# Nanobody variants against an HxlR-type helix-turn-helix protein

The nanobody covers a mostly helical surface of an HTH hxlR-type domain-containing protein from Bacteroidota. Two helical stretches, each carrying a tryptophan, form most of this patch, along with a short loop and a scattering of glutamates.

Target sequence: MKTKQQAIIEKICPLEFAVNTISGKWKIPIIWRINEGEKRPSEMLRGIVSVDRRVLNQQLKELEGDGILSKKSFNELPPRVEYTLTPLGEKLVEVLWKLNAWGELLMEEKANN

Starting nanobody: QVQLVESGGGLVQAGGSLRLSCAASGFTFSDYSMAWFRRAPGKEREFVAAIAARRGRAFYTDSVKGRFTISRDHAKNTVSLQMNSLRPEDTAVYYCAAKPPGYGYGGSSDYDYWGQGTRVTVSA

Predicted starting complex, target first:
Amino acid sequence: MKTKQQAIIEKICPLEFAVNTISGKWKIPIIWRINEGEKRPSEMLRGIVSVDRRVLNQQLKELEGDGILSKKSFNELPPRVEYTLTPLGEKLVEVLWKLNAWGELLMEEKANN
Amino acid sequence: QVQLVESGGGLVQAGGSLRLSCAASGFTFSDYSMAWFRRAPGKEREFVAAIAARRGRAFYTDSVKGRFTISRDHAKNTVSLQMNSLRPEDTAVYYCAAKPPGYGYGGSSDYDYWGQGTRVTVSA
């Protein structure tokens, strides 16, 4: 946990930090599919066009490491892993919902030109 | 054959309540996000509420937050909209819509299936 003084020294902008955390081609699609109720990587792999398993697993690991997702492992044959949104992840979905609404306005503006 | 059939519309005084229902058939209900849109006379359809495909996470346009509640029943393949504290500006034809998983809740173009609508009139 950083002290207030340490945070001042590092000069970390919360907005830039948040954007960087969810940046890239795959993070938002993954979060959204989990928001819809998908839990297993195999479900997400089928639903997200052009992502392969290695890339998907890396993205899920990063989202878990950032506290957005929680991972649960089951001792089954074949082995099963499930991901769900954490409380922080649920709050992020609310932010993404509003950003999507703004994105729709932006897209409509571009289409009118 | 995909069908979405709305019911429950009618005439109600301001401050009153209505419950809309949408019966879905012809697709795997649990694989689709469900939404309600509305169209007031002389206006374009606007988003009202959506509910995630496999869980009860709901999203609302700001003007209906706290007054409307969307829910779904997987056993009956229905989605409902409980509308409380109705206002004259809620007067519109209300449409049930369904979209495939993995897309945002976006504008009306994201939705593959639509009902015919049910009319809601809120008098002053």

Numbering runs sequentially along each chain and follows no antibody scheme. Every structure here is a computational prediction, and every outcome is calculated from its interface rather than measured. Each round makes one replacement in the current lead, initially the starting nanobody.

## Round 1: R57N

R57, in the binder's CDR2, forms salt bridges with target E90 and E94, hydrogen-bonds to the E90 backbone and rests against V93. With asparagine, the modelled interaction gets much weaker. No reliable pose emerges, but a short, neutral amide probably cannot replace arginine's reach or charge.

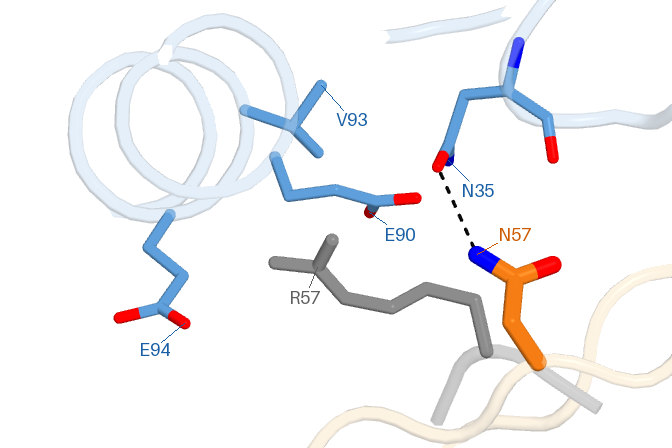
R57N beside target N35, E90, V93 and E94, with the old side chain gray, the new one orange and target residues blue. Only one of the repeated predictions is pictured each time, with dashes for its possible hydrogen bonds; the discussion ignores those that don't recur across predictions.

## Round 2: G106T

G106 in the binder's CDR3 only grazes target E104. Threonine weakens the predicted interaction greatly and leaves the binder's placement uncertain. The loop may need glycine's small size or backbone freedom here.

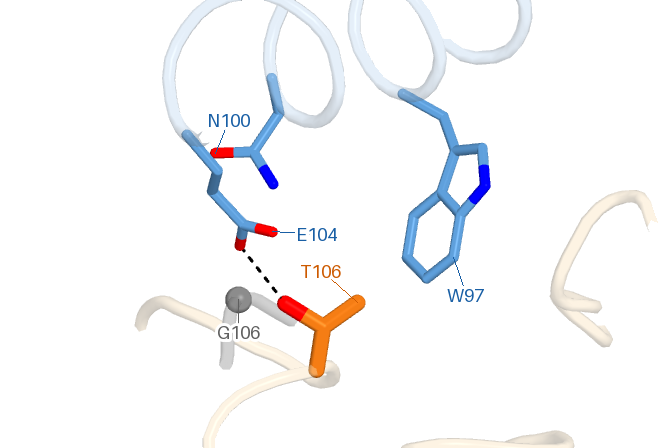
G106T with target W97, N100 and E104.

## Round 3: G104Y

Binder G104, also in CDR3, makes glancing contact with target W32. Tyrosine gives a far weaker modelled interaction. There is no dependable pose to inspect, though the ring may be too large for the space.

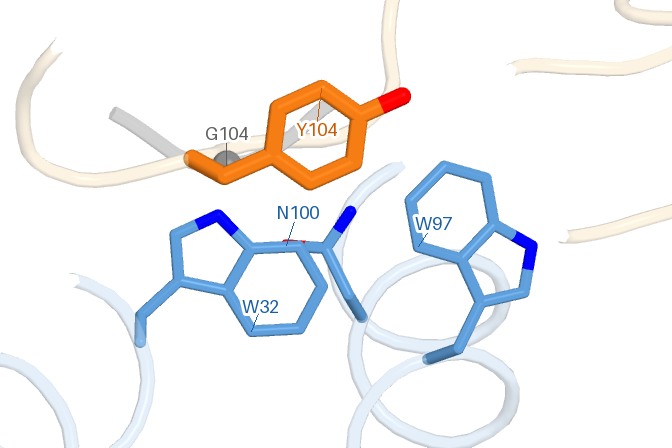
G104Y with target W32, W97 and N100.

## Round 4: R54G

R54 in CDR2 shares a backbone-to-backbone hydrogen bond with target E36, lies against G37 and pairs with E43. Predicted binding falls sharply with glycine, and the complex has no trustworthy arrangement. Losing the salt bridge and loosening the loop could both contribute.

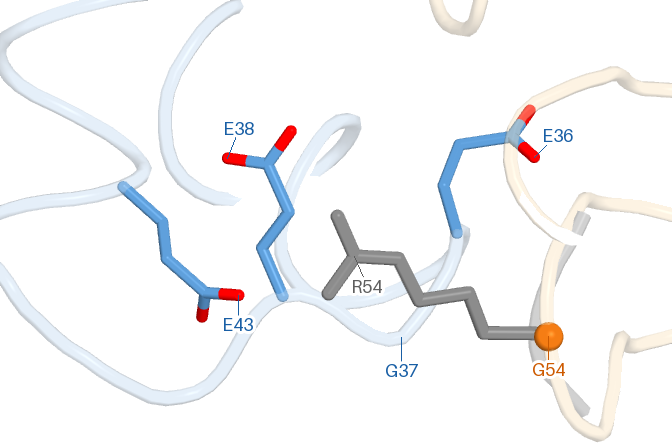
R54G laid onto the current lead's pose, with target E36, G37, E38 and E43.

## Round 5: R55S

Binder R55 hydrogen-bonds to both the backbone and side chain of target N35, touches G37 and forms a salt bridge with E90. Serine makes the modelled interaction weaker. Its pose is uncertain, but serine is presumably too short to span these partners.

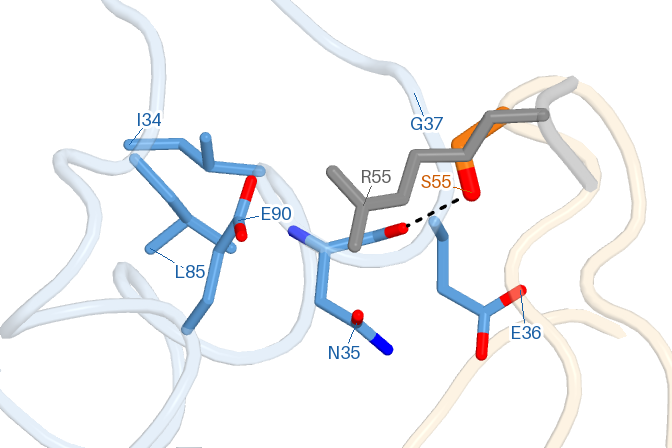
R55S with target I34, N35, E36, G37, L85 and E90.

## Round 6: R57Y

Tyrosine replaces the binder arginine that reaches target E90, V93 and E94. The computed interaction is much weaker, with no convincing pose. Since asparagine also fares badly, the missing charge looks a likelier cause than size alone.

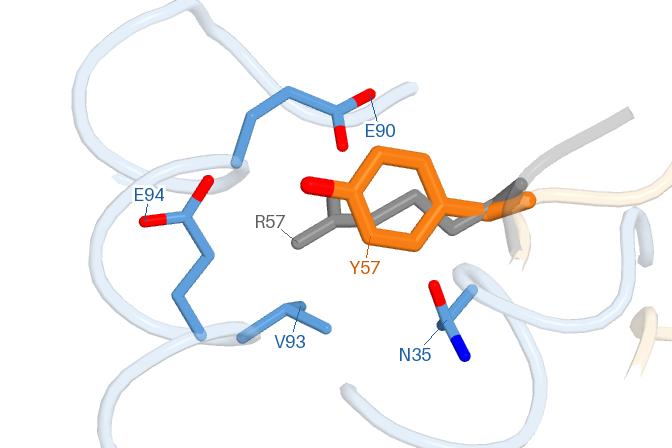
R57Y laid onto the current lead's pose, with target N35, E90, V93 and E94.

## Round 7: F59Y

F59 in CDR2 sits against target V93 and W97, and tyrosine adds just a hydroxyl. Modelled binding weakens greatly. The binder cannot be placed reliably; perhaps this nonpolar patch offers the hydroxyl neither room nor a partner.

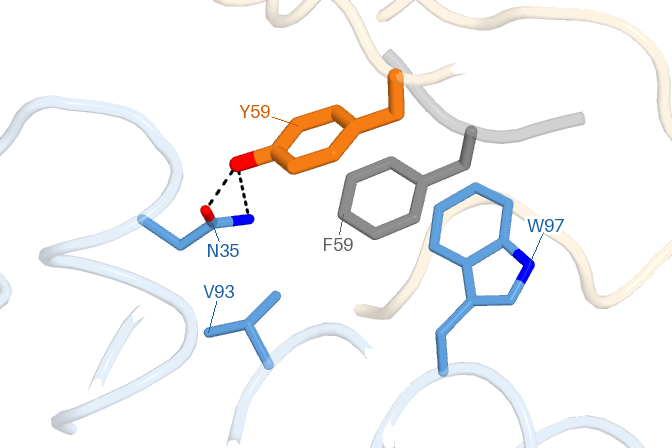
F59Y with target N35, V93 and W97.

## Round 8: G106K

Lysine replaces binder G106, which lies at the edge of contact with target E104. The predicted interaction becomes far weaker and the pose doubtful. Threonine and lysine differ in shape and charge, so their shared result suggests that a side chain here crowds or distorts the loop.

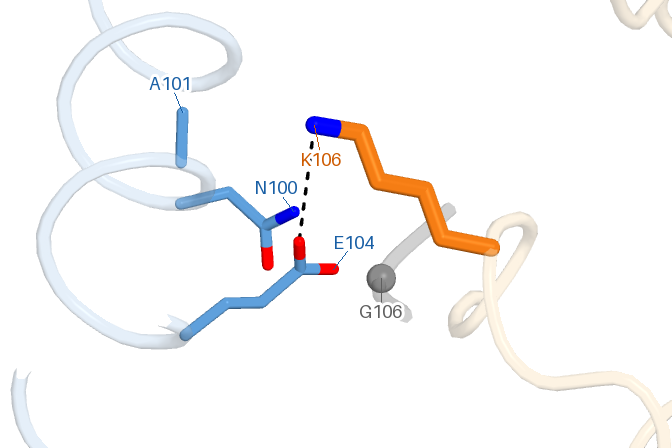
G106K with target N100, A101 and E104.

## Round 9: G107R

G107 in CDR3 hydrogen-bonds through its backbone to target E104. With arginine, the modelled interaction gets stronger, and this variant becomes the current lead. Packing against E104 takes the place of the hydrogen bond. No salt bridge appears, but the positive charge may ease repulsion between that glutamate and binder D110, which lie close in the starting design.

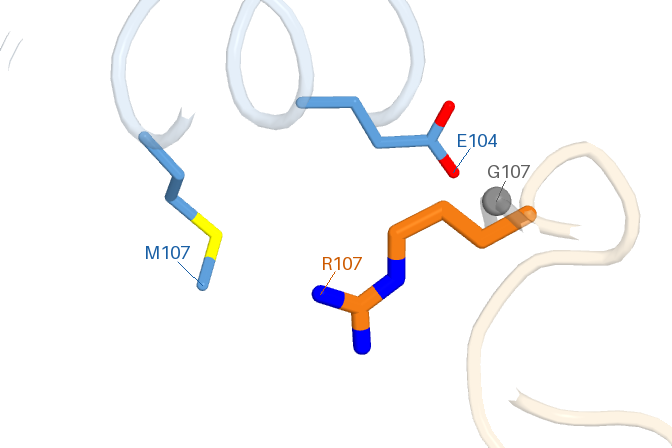
G107R with target E104 and M107.

## Round 10: Y103E

In the current lead, binder Y103 leans on target P29 and W32. Glutamate strengthens the predicted interaction and is carried forward with G107R. It keeps the contact with W32 but not that with P29, so the contacts do not explain the gain.

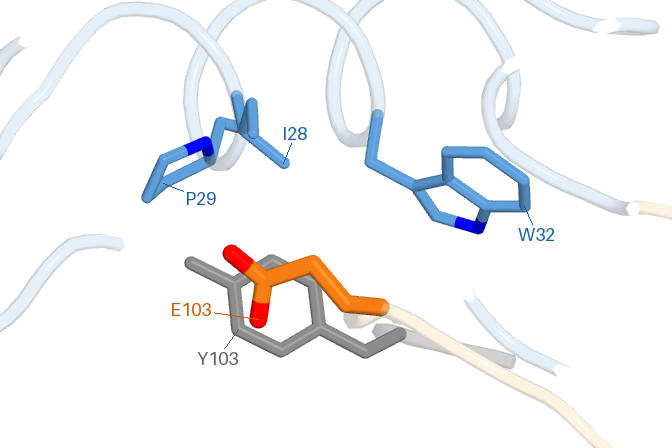
Y103E with target I28, P29 and W32.

## Round 11: R57Q

Binder R57 now holds target E90 by a salt bridge and a hydrogen bond to its backbone, and still touches V93. Glutamine leaves the modelled interaction much weaker and the pose unresolved. Asparagine, tyrosine and glutamine all lack the positive charge that this acidic site appears to need.

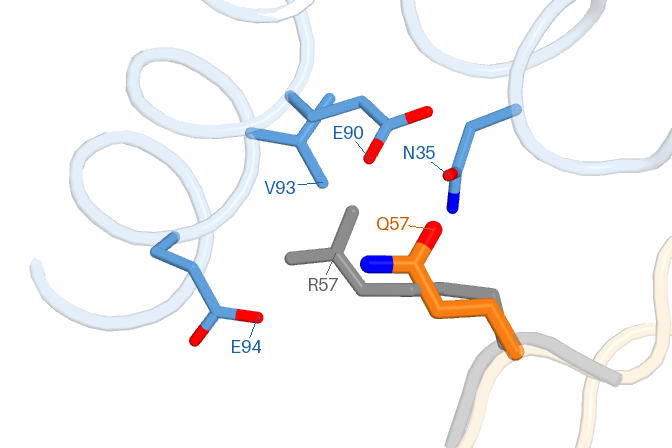
R57Q with target N35, E90, V93 and E94.

## Round 12: Y105R

Y105 in CDR3 hydrogen-bonds to target W32, N35 and E36 while nestling against W32, E36 and W97. Arginine causes a large drop in predicted binding, and no credible pose remains. A flexible, charged chain probably cannot copy a flat ring that meets both tryptophans while presenting a hydroxyl.

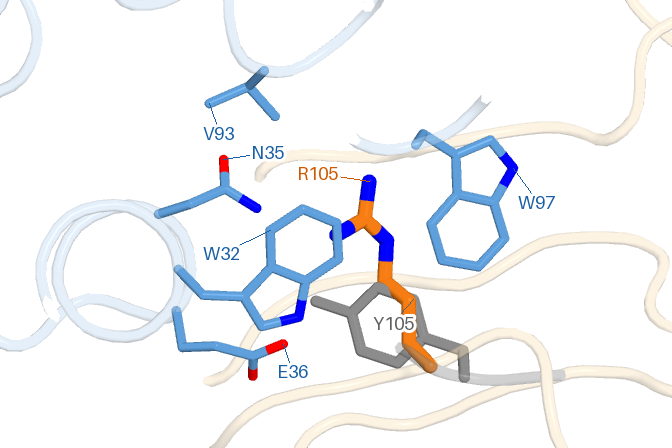
Y105R with target W32, N35, E36, V93 and W97.

## Round 13: P101I

Binder P101 touches target E36 and hydrogen-bonds through its backbone to target R33. The modelled interaction is stronger with isoleucine, which joins Y103E/G107R in the current lead. The hydrogen bond survives and packing extends across target R33, E36 and E38, although binder R54 loses its contact with E38. The branched side chain likely helps by covering more of this surface.

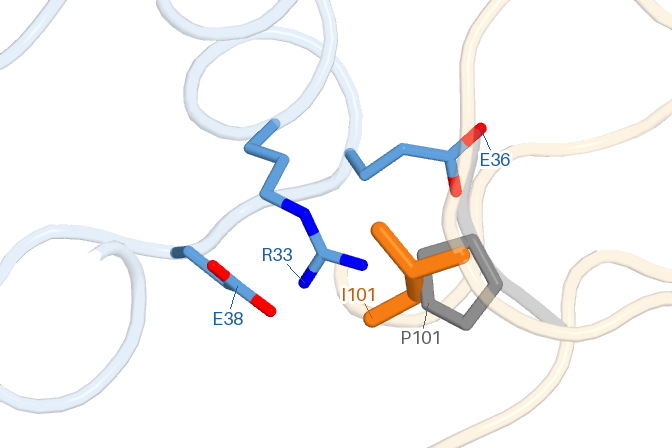
P101I with target R33, E36 and E38.

## Round 14: R55K

Binder R55 still hydrogen-bonds to target N35 and pairs with E90. Changing it to lysine weakens the computed interaction. Lysine keeps the salt bridge and touches target N35, E36 and G37, but makes no hydrogen bond to N35, suggesting that charge alone is insufficient. Nearby, binder R57 gains a hydrogen bond to the target E90 backbone, and binder F59 loses contact with target N35.

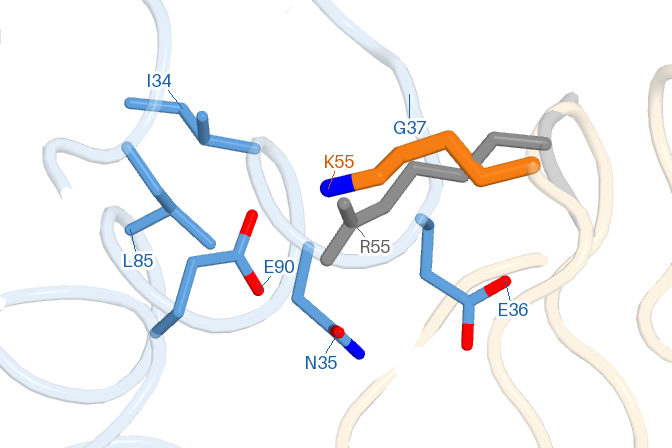
R55K with target I34, N35, E36, G37, L85 and E90.

## Round 15: R55E

Glutamate reverses the charge of binder R55, the partner of target N35 and E90. Predicted binding is weaker. The new residue touches target G37 and finds a salt bridge with K39. Other contacts shift too: binder R57, for instance, leaves target V93 and hydrogen-bonds to N35. Serine, lysine and glutamate all trail arginine, plausibly because its guanidinium group can serve N35 and E90 together.

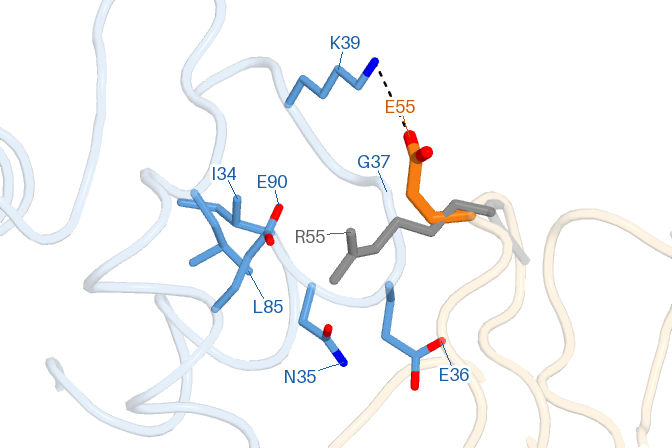
R55E with target N35, G37, K39, E90 and their neighbors.

## Round 16: S33V

S33 in the binder's CDR1 hydrogen-bonds to target E36. With valine, the modelled interaction weakens. Valine merely brushes E36, and the lost hydrogen bond probably outweighs a new contact between binder R55 and target G37.

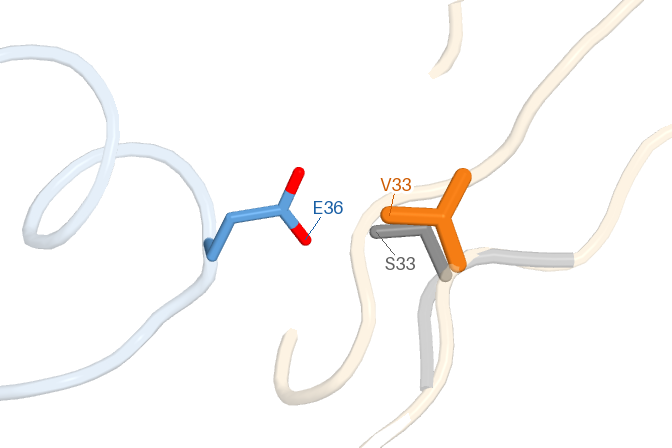
S33V with target E36.

## Round 17: A52N

A52 in CDR2 tucks against target E36. Asparagine yields a weaker predicted interaction. It adds hydrogen bonds to target N35, and binder R57 gains bonds to target E90 and E94. However, the backbone hydrogen bonds from binder A53 to target E36 and from binder I101 to target R33 disappear, as does binder F59's contact with N35. The larger side chain may disturb the close fit of both loops.

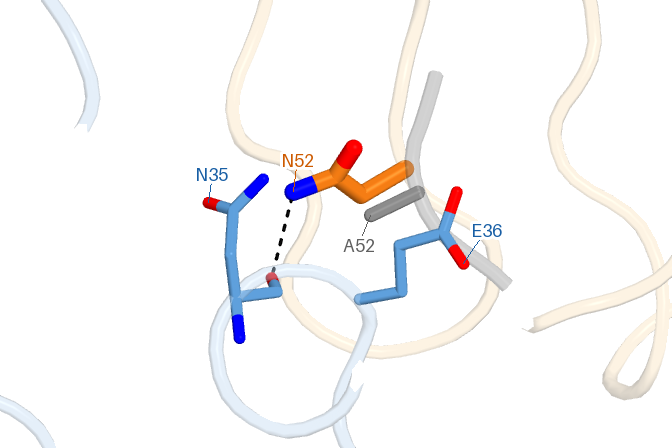
A52N with target N35 and E36.

## Round 18: G104V

Binder G104 now lightly contacts target W32 and N100. Valine leaves the modelled interaction essentially unchanged, and the current lead keeps glycine. Valine fits against target W32, W97 and N100, and binder K99 gains a salt bridge with target E36. Meanwhile binder G102 loses its backbone hydrogen bond to target W32, and binder E103 leaves target P29 and W32. Gains and losses seem to cancel at a site that accommodates valine but apparently not tyrosine.

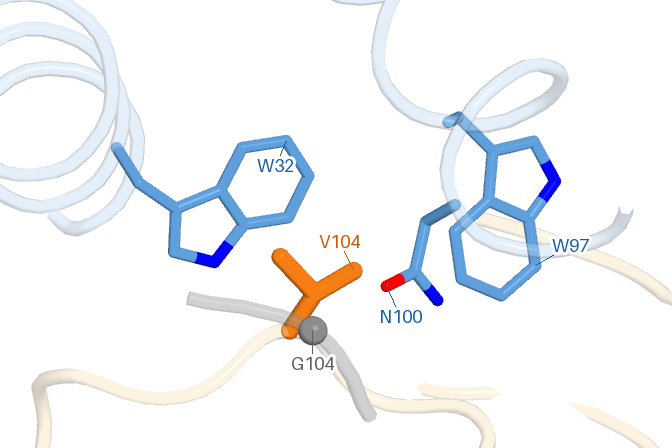
G104V with target W32, W97 and N100.

## P101I/Y103E/G107R and what the target wants

The best design in the series carries P101I/Y103E/G107R, all in CDR3, and its modelled interaction is much stronger than that of the starting nanobody.

Final sequence: QVQLVESGGGLVQAGGSLRLSCAASGFTFSDYSMAWFRRAPGKEREFVAAIAARRGRAFYTDSVKGRFTISRDHAKNTVSLQMNSLRPEDTAVYYCAAKPIGEGYGRSSDYDYWGQGTRVTVSA

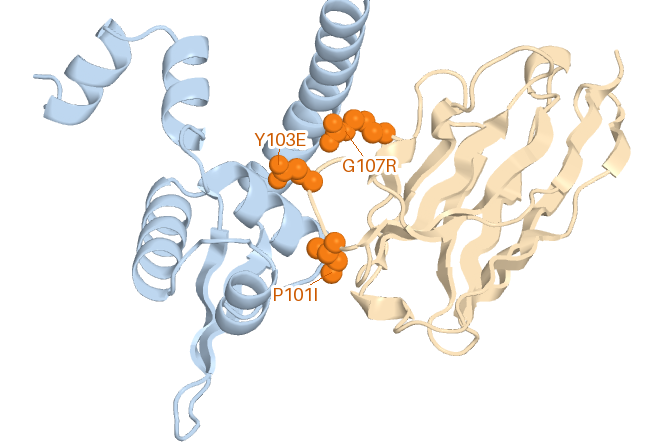
The whole final complex, with the target pale blue, the binder pale orange and the P101I/Y103E/G107R side chains as orange spheres.

The predictions favor arginines at binder positions 54, 55 and 57, which meet target E43 and E90, with R55 also hydrogen-bonding to target N35. They favor binder F59 and Y105 against the patch formed by target W32, V93 and W97. Around target E36 they prefer small binder residues: serine at 33 for its hydroxyl and alanine at 52 for a close fit. In CDR3 they favor isoleucine at 101, glutamate at 103, glycine at 106 and arginine at 107, beside target E104.

They argue against neutral replacements for the CDR2 arginines, even lysine at 55, a hydroxyl on F59, loss of the ring at 105, a side chain at 106 and a bulky ring at 104, where valine is tolerated. They also suggest that extra contacts bring little when they cost backbone hydrogen bonds elsewhere in the interface.